Scientist: The target is a DUF493 domain-containing protein from Bacteroidota, possibly a single domain of it, and the binder is a nanobody.

The target sequence is: METDTTEERLTRLLENQQWPLRYMFKFIVPNRDGNVDKVNQLMPSNGKLSYKHTPNLQYVSITCVAQMHSAEEIVGITSRVVAIPGAMAL

The starting nanobody is: QVQLAESGGGLVQPGGSLRLSCSASGGFSRFNLVGWYRQAPGKQRELVASIKKLIDETTNYADSVKGRFTISRDNVEKRVYLEMNNLKPEDTAVYYCNAANLLGDYWGQGTQVTVSS

Backbone model:
Amino acid sequence: METDTTEERLTRLLENQQWPLRYMFKFIVPNRDGNVDKVNQLMPSNGKLSYKHTPNLQYVSITCVAQMHSAEEIVGITSRVVAIPGAMAL
Amino acid sequence: QVQLAESGGGLVQPGGSLRLSCSASGGFSRFNLVGWYRQAPGKQRELVASIKKLIDETTNYADSVKGRFTISRDNVEKRVYLEMNNLKPEDTAVYYCNAANLLGDYWGQGTQVTVSS
């Protein structure tokens, strides 16, 4: 099986960090199939969300700023979002 | 594609100093991780220094270089630097610039640093 390169890059980013920390999730998803709602349901309950549509309205950029308590929490959320077809983590 | 280019390597005597520079097409603002790695002959590539930016910025150094090396980023000149002081023979290696975000992981071609009498 191929290794998930997004997860590997995220793991490197989160190595040797002090916890808790503020983390900014950034995702782009296709603006269809209830994808924005799917992402919202996966975000931390105390996260501060914001949204931006692309000019052609085909995609939505979702930003969520939250205090996170472990790398595992961040990796878990990111992995679930990128499983959405067409989703990207930034 | 992102192109990284290192410069500033060379031959220096023990105790000397060098400043490595890395440029990136489009600058470094889109990357969460920038850093320097090195690889000596017969050894694996190892982290030397990194700047990570989540919301807050943090730096990390290999134990062998703490107090001697400093990583910095100049957003105006779109460069990342490694200031190397009190150089030792064991610092001899090819030094690589690295920049990454969740979309990609990019490397320069390397610059040689040789510390010898």

Where does it sit?

Colleague: Against a target helix carrying Arg9, Arg12 and Leu13, a strand around Tyr23, and the tail ending at Leu90. Numbering is sequential along each chain, not by an antibody scheme. Structures and binding effects alike are computed, not measured, and may be mistaken.

Scientist: With that nanobody as the template, what does p.Asn32Asp + p.Lys53Asn do?

Colleague: It is predicted to destabilize the complex greatly. Binder Asn32, in CDR1, rests on target Leu13, while CDR2's Lys53 has no lasting contact. No reliable binding position emerges afterward; a charge beside leucine may be costly.

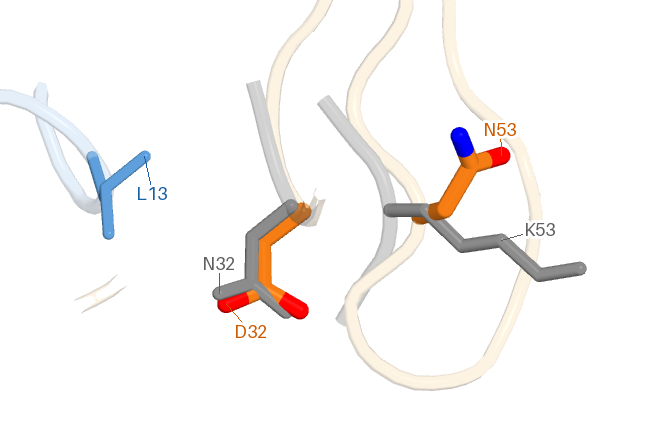
The changes p.Asn32Asp + p.Lys53Asn, with old side chains gray, new ones orange and target Leu13 blue. Each close-up shows one of several predicted models, with close polar atoms joined by dashes; some don't hold up in repeat predictions, and the text doesn't count them.

Scientist: And p.Gly104Asn + p.Asp105Tyr, in CDR3?

Colleague: That candidate is a far poorer predicted binder. In the template, Gly104 grazes target Arg9 and Asp105 forms a salt bridge with target Arg12. Tyrosine cannot supply that charge, perhaps explaining why the nanobody finds no clear placement.

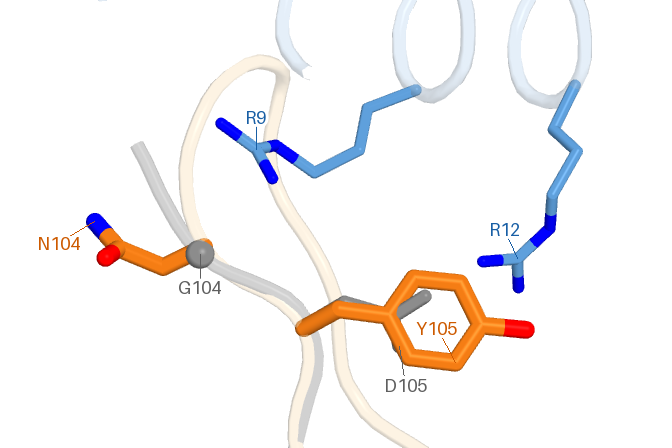
The changes p.Gly104Asn + p.Asp105Tyr, overlaid on the template's pose, with target Arg9 and Arg12.

Scientist: What about p.Leu54Ser + p.Thr58Val, in CDR2?

Colleague: The modelled interaction gets much weaker. Binder Leu54 nestles among target Leu13, Gln17, Leu21 and Tyr23, and binder Thr58 hydrogen-bonds to that glutamine. The new arrangement is uncertain, but serine offers less nonpolar surface and valine lacks the hydroxyl.

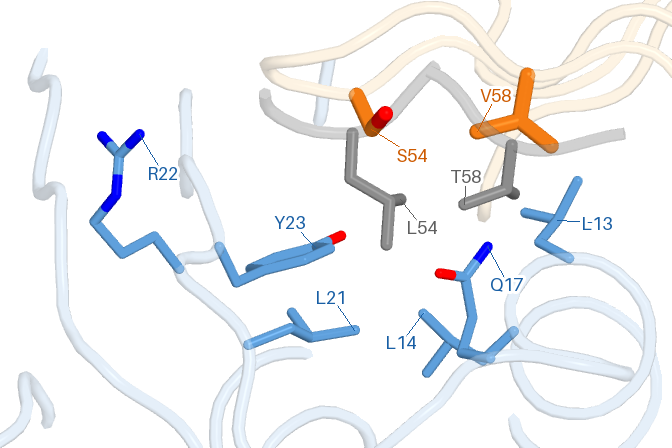
The changes p.Leu54Ser + p.Thr58Val, with target Leu13, Gln17, Leu21 and Tyr23.

Scientist: How does p.Ile55Val + p.Asn101Ser + p.Asp105Asn fare?

Colleague: It is strongly disfavored by the calculation, with no dependable pose. The template's Ile55 lies against target Arg22, and its Asn101 backbone hydrogen-bonds to target Arg9. Reduced packing could matter, as could neutralizing binder Asp105.

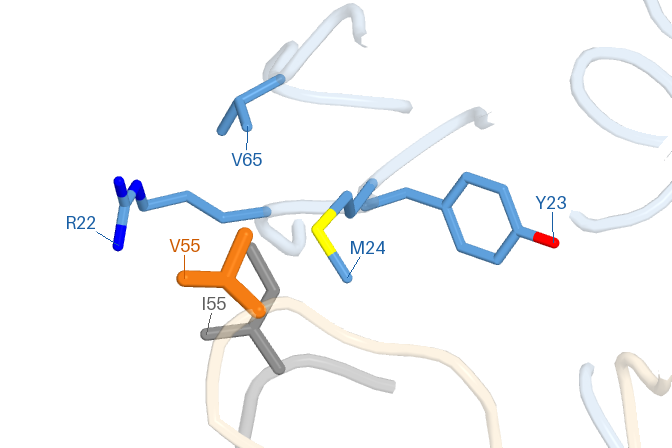
The change p.Ile55Val, with target Arg22, Tyr23 and Met24.

Scientist: And p.Asn98Ser + p.Asn101Asp + p.Leu102Val?

Colleague: It is predicted to bind far more weakly. Binder Asn98 hydrogen-bonds to target Arg12, and binder Leu102 fits between target Arg9, Leu10, Ala89 and Leu90. Shorter side chains may not reach, though no trustworthy structure shows this.

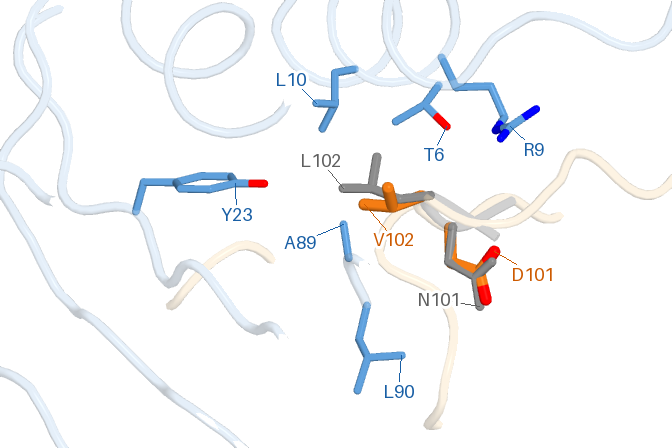
The changes p.Asn101Asp + p.Leu102Val, with target Arg9, Leu10, Ala89 and Leu90.

Scientist: What follows from p.Asn32Phe + p.Thr58Asn?

Colleague: A much poorer predicted binder, without a settled position. Phenylalanine might crowd target Leu13, and asparagine might miss threonine's hydrogen bond to target Gln17.

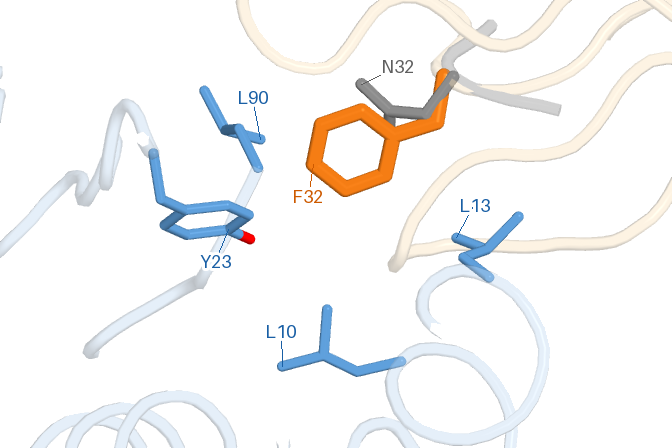
The change p.Asn32Phe, with target Leu10, Leu13, Tyr23 and Leu90.

Scientist: What about p.Leu103Ile + p.Gly104Pro + p.Asp105Glu?

Colleague: The calculation heavily disfavors it. Binder Leu103 touches target Leu90 and hydrogen-bonds through its backbone to target Arg9. The new contacts are unresolved. Glutamate keeps the charge, but its length, isoleucine's branching or proline's rigidity could distort CDR3.

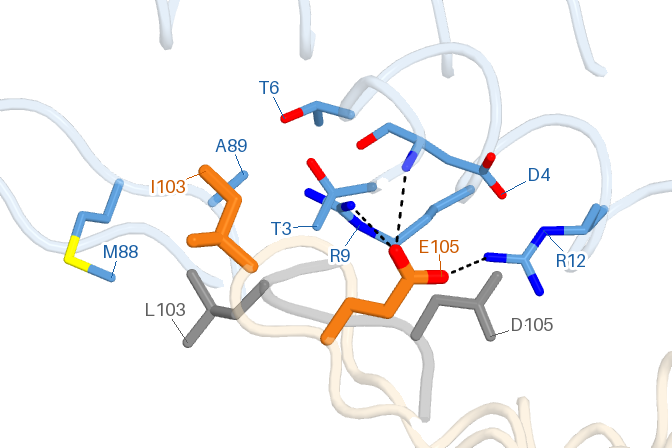
The changes p.Leu103Ile + p.Asp105Glu, with target Arg9, Arg12, Met88 and Ala89.

Scientist: And p.Ala100Gly + p.Leu102Glu?

Colleague: The modelled interaction gets far weaker, with no clear placement. Binder Ala100 only brushes target Arg12. Glycine may loosen the loop, while glutamate would bring charge into the largely nonpolar niche of binder Leu102.

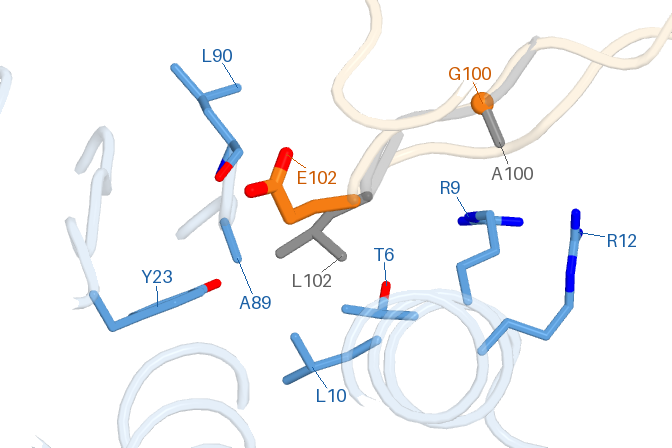
The changes p.Ala100Gly + p.Leu102Glu, overlaid on the template's pose, with target Leu10, Arg12 and Leu90.

Scientist: How about p.Ser29Phe + p.Asn32Asp + p.Ala100Glu?

Colleague: It is predicted to destabilize the complex substantially. Binder Glu100 gains salt bridges to target Arg9 and Arg12, binder Asp32 still meets target Leu13, and position 29 stays free. However, framework Tyr37 loses its hydrogen bond to target Arg12, and binder Leu54 leaves target Leu21 and Tyr23. Those losses may outweigh the gains.

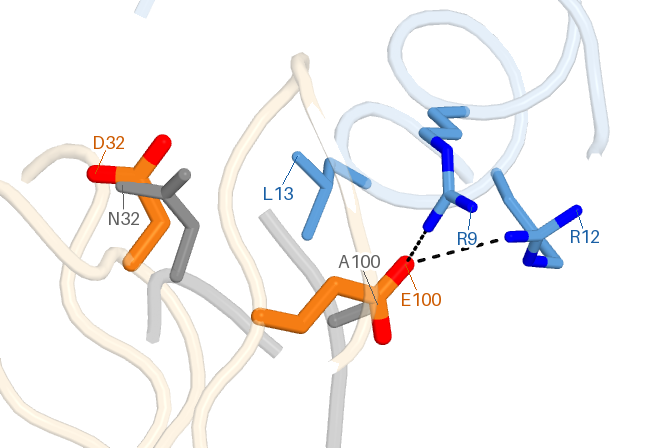
The changes p.Asn32Asp + p.Ala100Glu, with target Arg9, Arg12 and Leu13.

Scientist: And p.Leu54Arg + p.Asn98Pro?

Colleague: This candidate is predicted to bind much more weakly and cannot be placed reliably. Arginine would put charge into leucine's mostly hydrophobic patch, and proline cannot make asparagine's hydrogen bond to target Arg12.

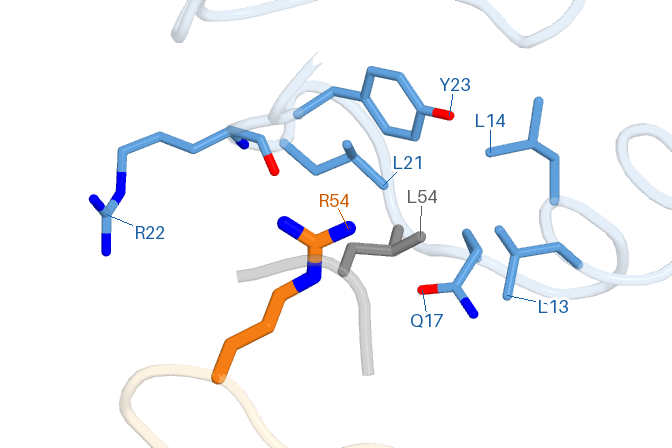
The change p.Leu54Arg, overlaid on the template's pose, with target Leu13, Leu21 and Tyr23.

Scientist: What does p.Asp56Gln + p.Leu103Arg do?

Colleague: It is predicted to stabilize the complex, and becomes the template. Binder Arg103 gives up the backbone hydrogen bond to target Arg9 but lies against target Met88 as well as Leu90, plausibly using its long hydrocarbon stem. Binder position 56 has no persistent contact before or after, though removing its charge could contribute.

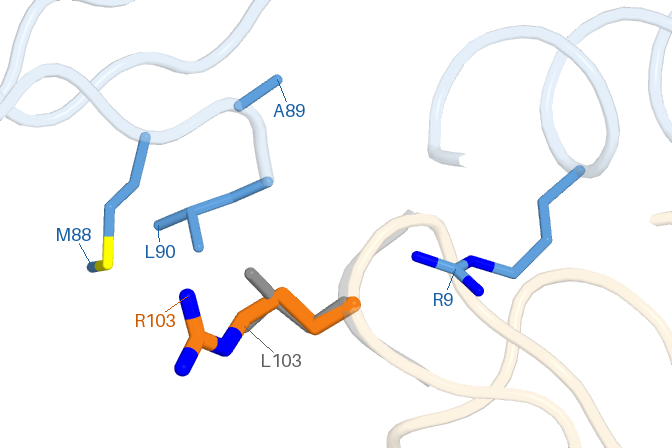
The change p.Leu103Arg, with target Arg9, Met88, Ala89 and Leu90.

Scientist: And p.Leu54Tyr + p.Ile55Leu?

Colleague: It is a far poorer predicted binder than the new template. Binder Tyr54 hydrogen-bonds to the target's Leu13 backbone and trades Leu21 for Leu14. Binder residue 55, previously against target Arg22, Tyr23 and Met24, keeps only Arg22. The binder's Leu33, Tyr37 and Lys52 also release target Arg12, apparently without enough compensation.

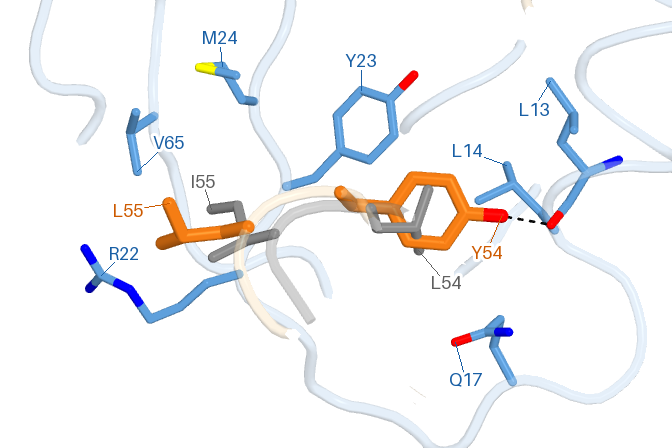
The changes p.Leu54Tyr + p.Ile55Leu, with target Leu13, Leu14, Arg22 and Tyr23.

Scientist: What about p.Lys53Glu + p.Leu54Tyr?

Colleague: The modelled interaction gets much weaker. The nanobody shifts, with Tyr54 pairing backbones with target Met24 and Glu53 just skimming that residue. Binder Asn32 leaves target Leu13, and binder Leu33 and Tyr37 leave target Arg12. These contacts alone do not explain the outcome.

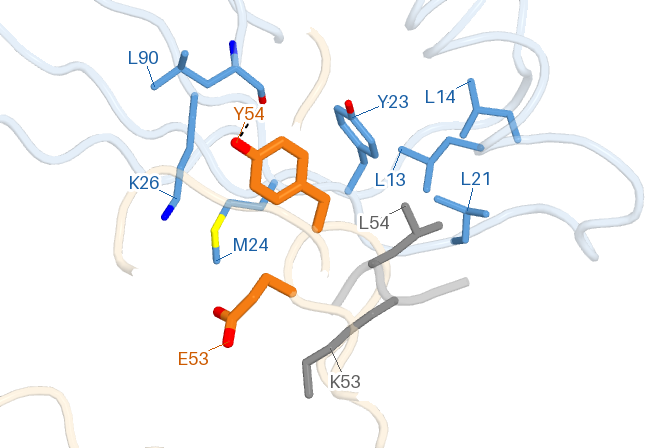
The changes p.Lys53Glu + p.Leu54Tyr, with target Tyr23, Met24, Lys26 and Leu90.

Scientist: And p.Arg30Ile + p.Lys52Asn + p.Leu54Tyr?

Colleague: It is predicted to bind more tightly, and becomes the template. The nanobody shifts here too, shedding those same helix contacts. Its Ile30 reaches target Leu90, where arginine had no stable partner, while its Asn52 loses lysine's hydrogen bonds to the target backbone at Arg12 and Glu15. Binder Tyr54 sits against target Leu13, Tyr23 and Leu90, pairing backbones with Met24. Since tyrosine also appears in disfavored candidates, its value probably depends on the accompanying changes.

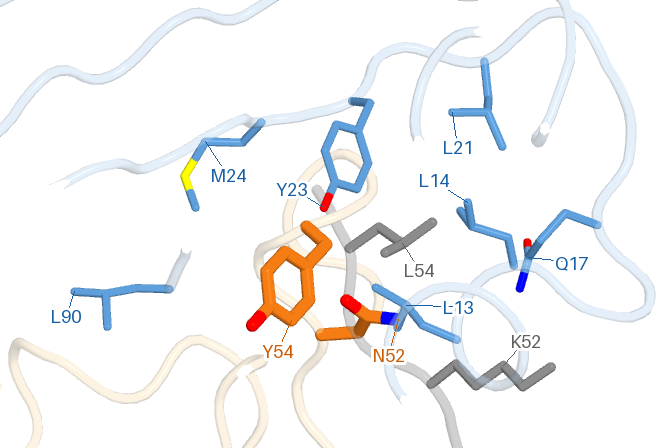
The changes p.Lys52Asn + p.Leu54Tyr, with target Leu13, Tyr23, Met24 and Leu90.

Scientist: How does p.Tyr54Leu + p.Leu102Met fare?

Colleague: It is strongly disfavored by the calculation, leaving no convincing pose. Leucine may no longer fill the space at binder position 54 after the shift. Alternatively, flexible methionine may fit less well than binder Leu102 among target Thr6, Arg9, Leu10, Ala89 and Leu90.

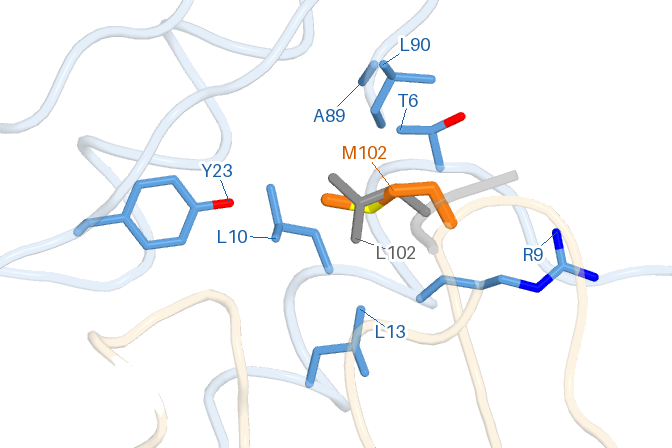
The change p.Leu102Met, with target Thr6, Arg9, Leu10, Ala89 and Leu90.

Scientist: And p.Asn32Gly + p.Ile55Leu?

Colleague: The modelled interaction gets stronger, so both changes enter the template. Binder Gly32 loses asparagine's contacts with target Met24 and Leu90, while binder Leu55 keeps isoleucine's with target Gln17 and Leu21. Binder Leu33 now meets target Leu13, and binder Tyr54 adds packing against target Met24. Glycine may make room for this, but neither change is tested alone.

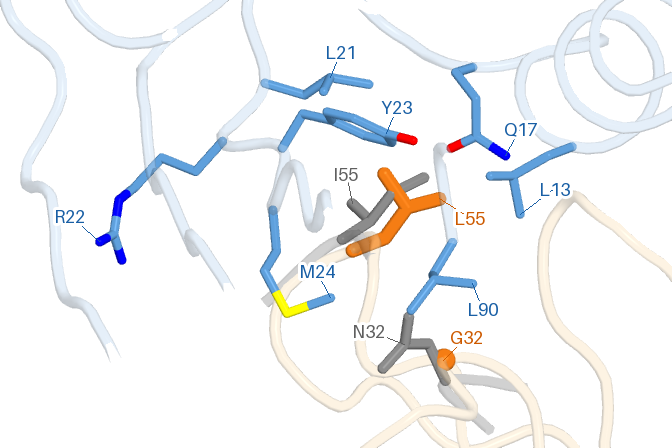
The changes p.Asn32Gly + p.Ile55Leu, with target Leu13, Gln17, Leu21 and Met24.

Scientist: Which design is best overall?

Colleague: That one, a far better predicted binder than the start. It carries p.Arg30Ile + p.Asn32Gly + p.Lys52Asn + p.Leu54Tyr + p.Ile55Leu + p.Asp56Gln + p.Leu103Arg.

Its sequence is: QVQLAESGGGLVQPGGSLRLSCSASGGFSIFGLVGWYRQAPGKQRELVASINKYLQETTNYADSVKGRFTISRDNVEKRVYLEMNNLKPEDTAVYYCNAANLRGDYWGQGTQVTVSS

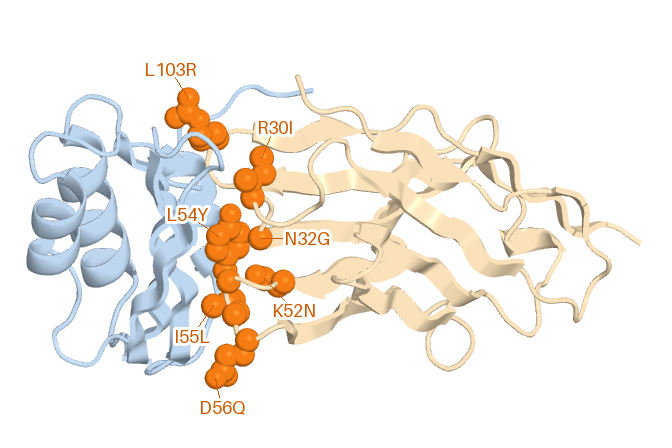
The final complex, with the target pale blue, the binder pale orange and side chains differing from the start as orange spheres.

Scientist: So what does this target want from a binder?

Colleague: The predictions favor nonpolar coverage of its helix, strand and tail. In the binder's CDR2, that means an aromatic Tyr54 spanning target Leu13, Tyr23 and Leu90 while pairing backbones with Met24. Beside it, binder Leu55 covers target Leu21, and the binder's polar Gln56 hydrogen-bonds to target Arg22. In CDR1, they favor hydrophobic Ile30 and Leu33 alongside a tiny residue at 32.

In CDR3, they favor Leu102 between helix and tail, a long Arg103 along the tail, and an acidic Asp105, now paired with target Arg9.

They disfavor candidates with charge at binder positions 54 or 102, aspartate or phenylalanine at 32, or replacements for Leu102 or Asp105. All these changes come in groups, so the preferences apply to combinations: Tyr54 and Leu55 are disfavored together in one setting yet both belong to the best predicted design.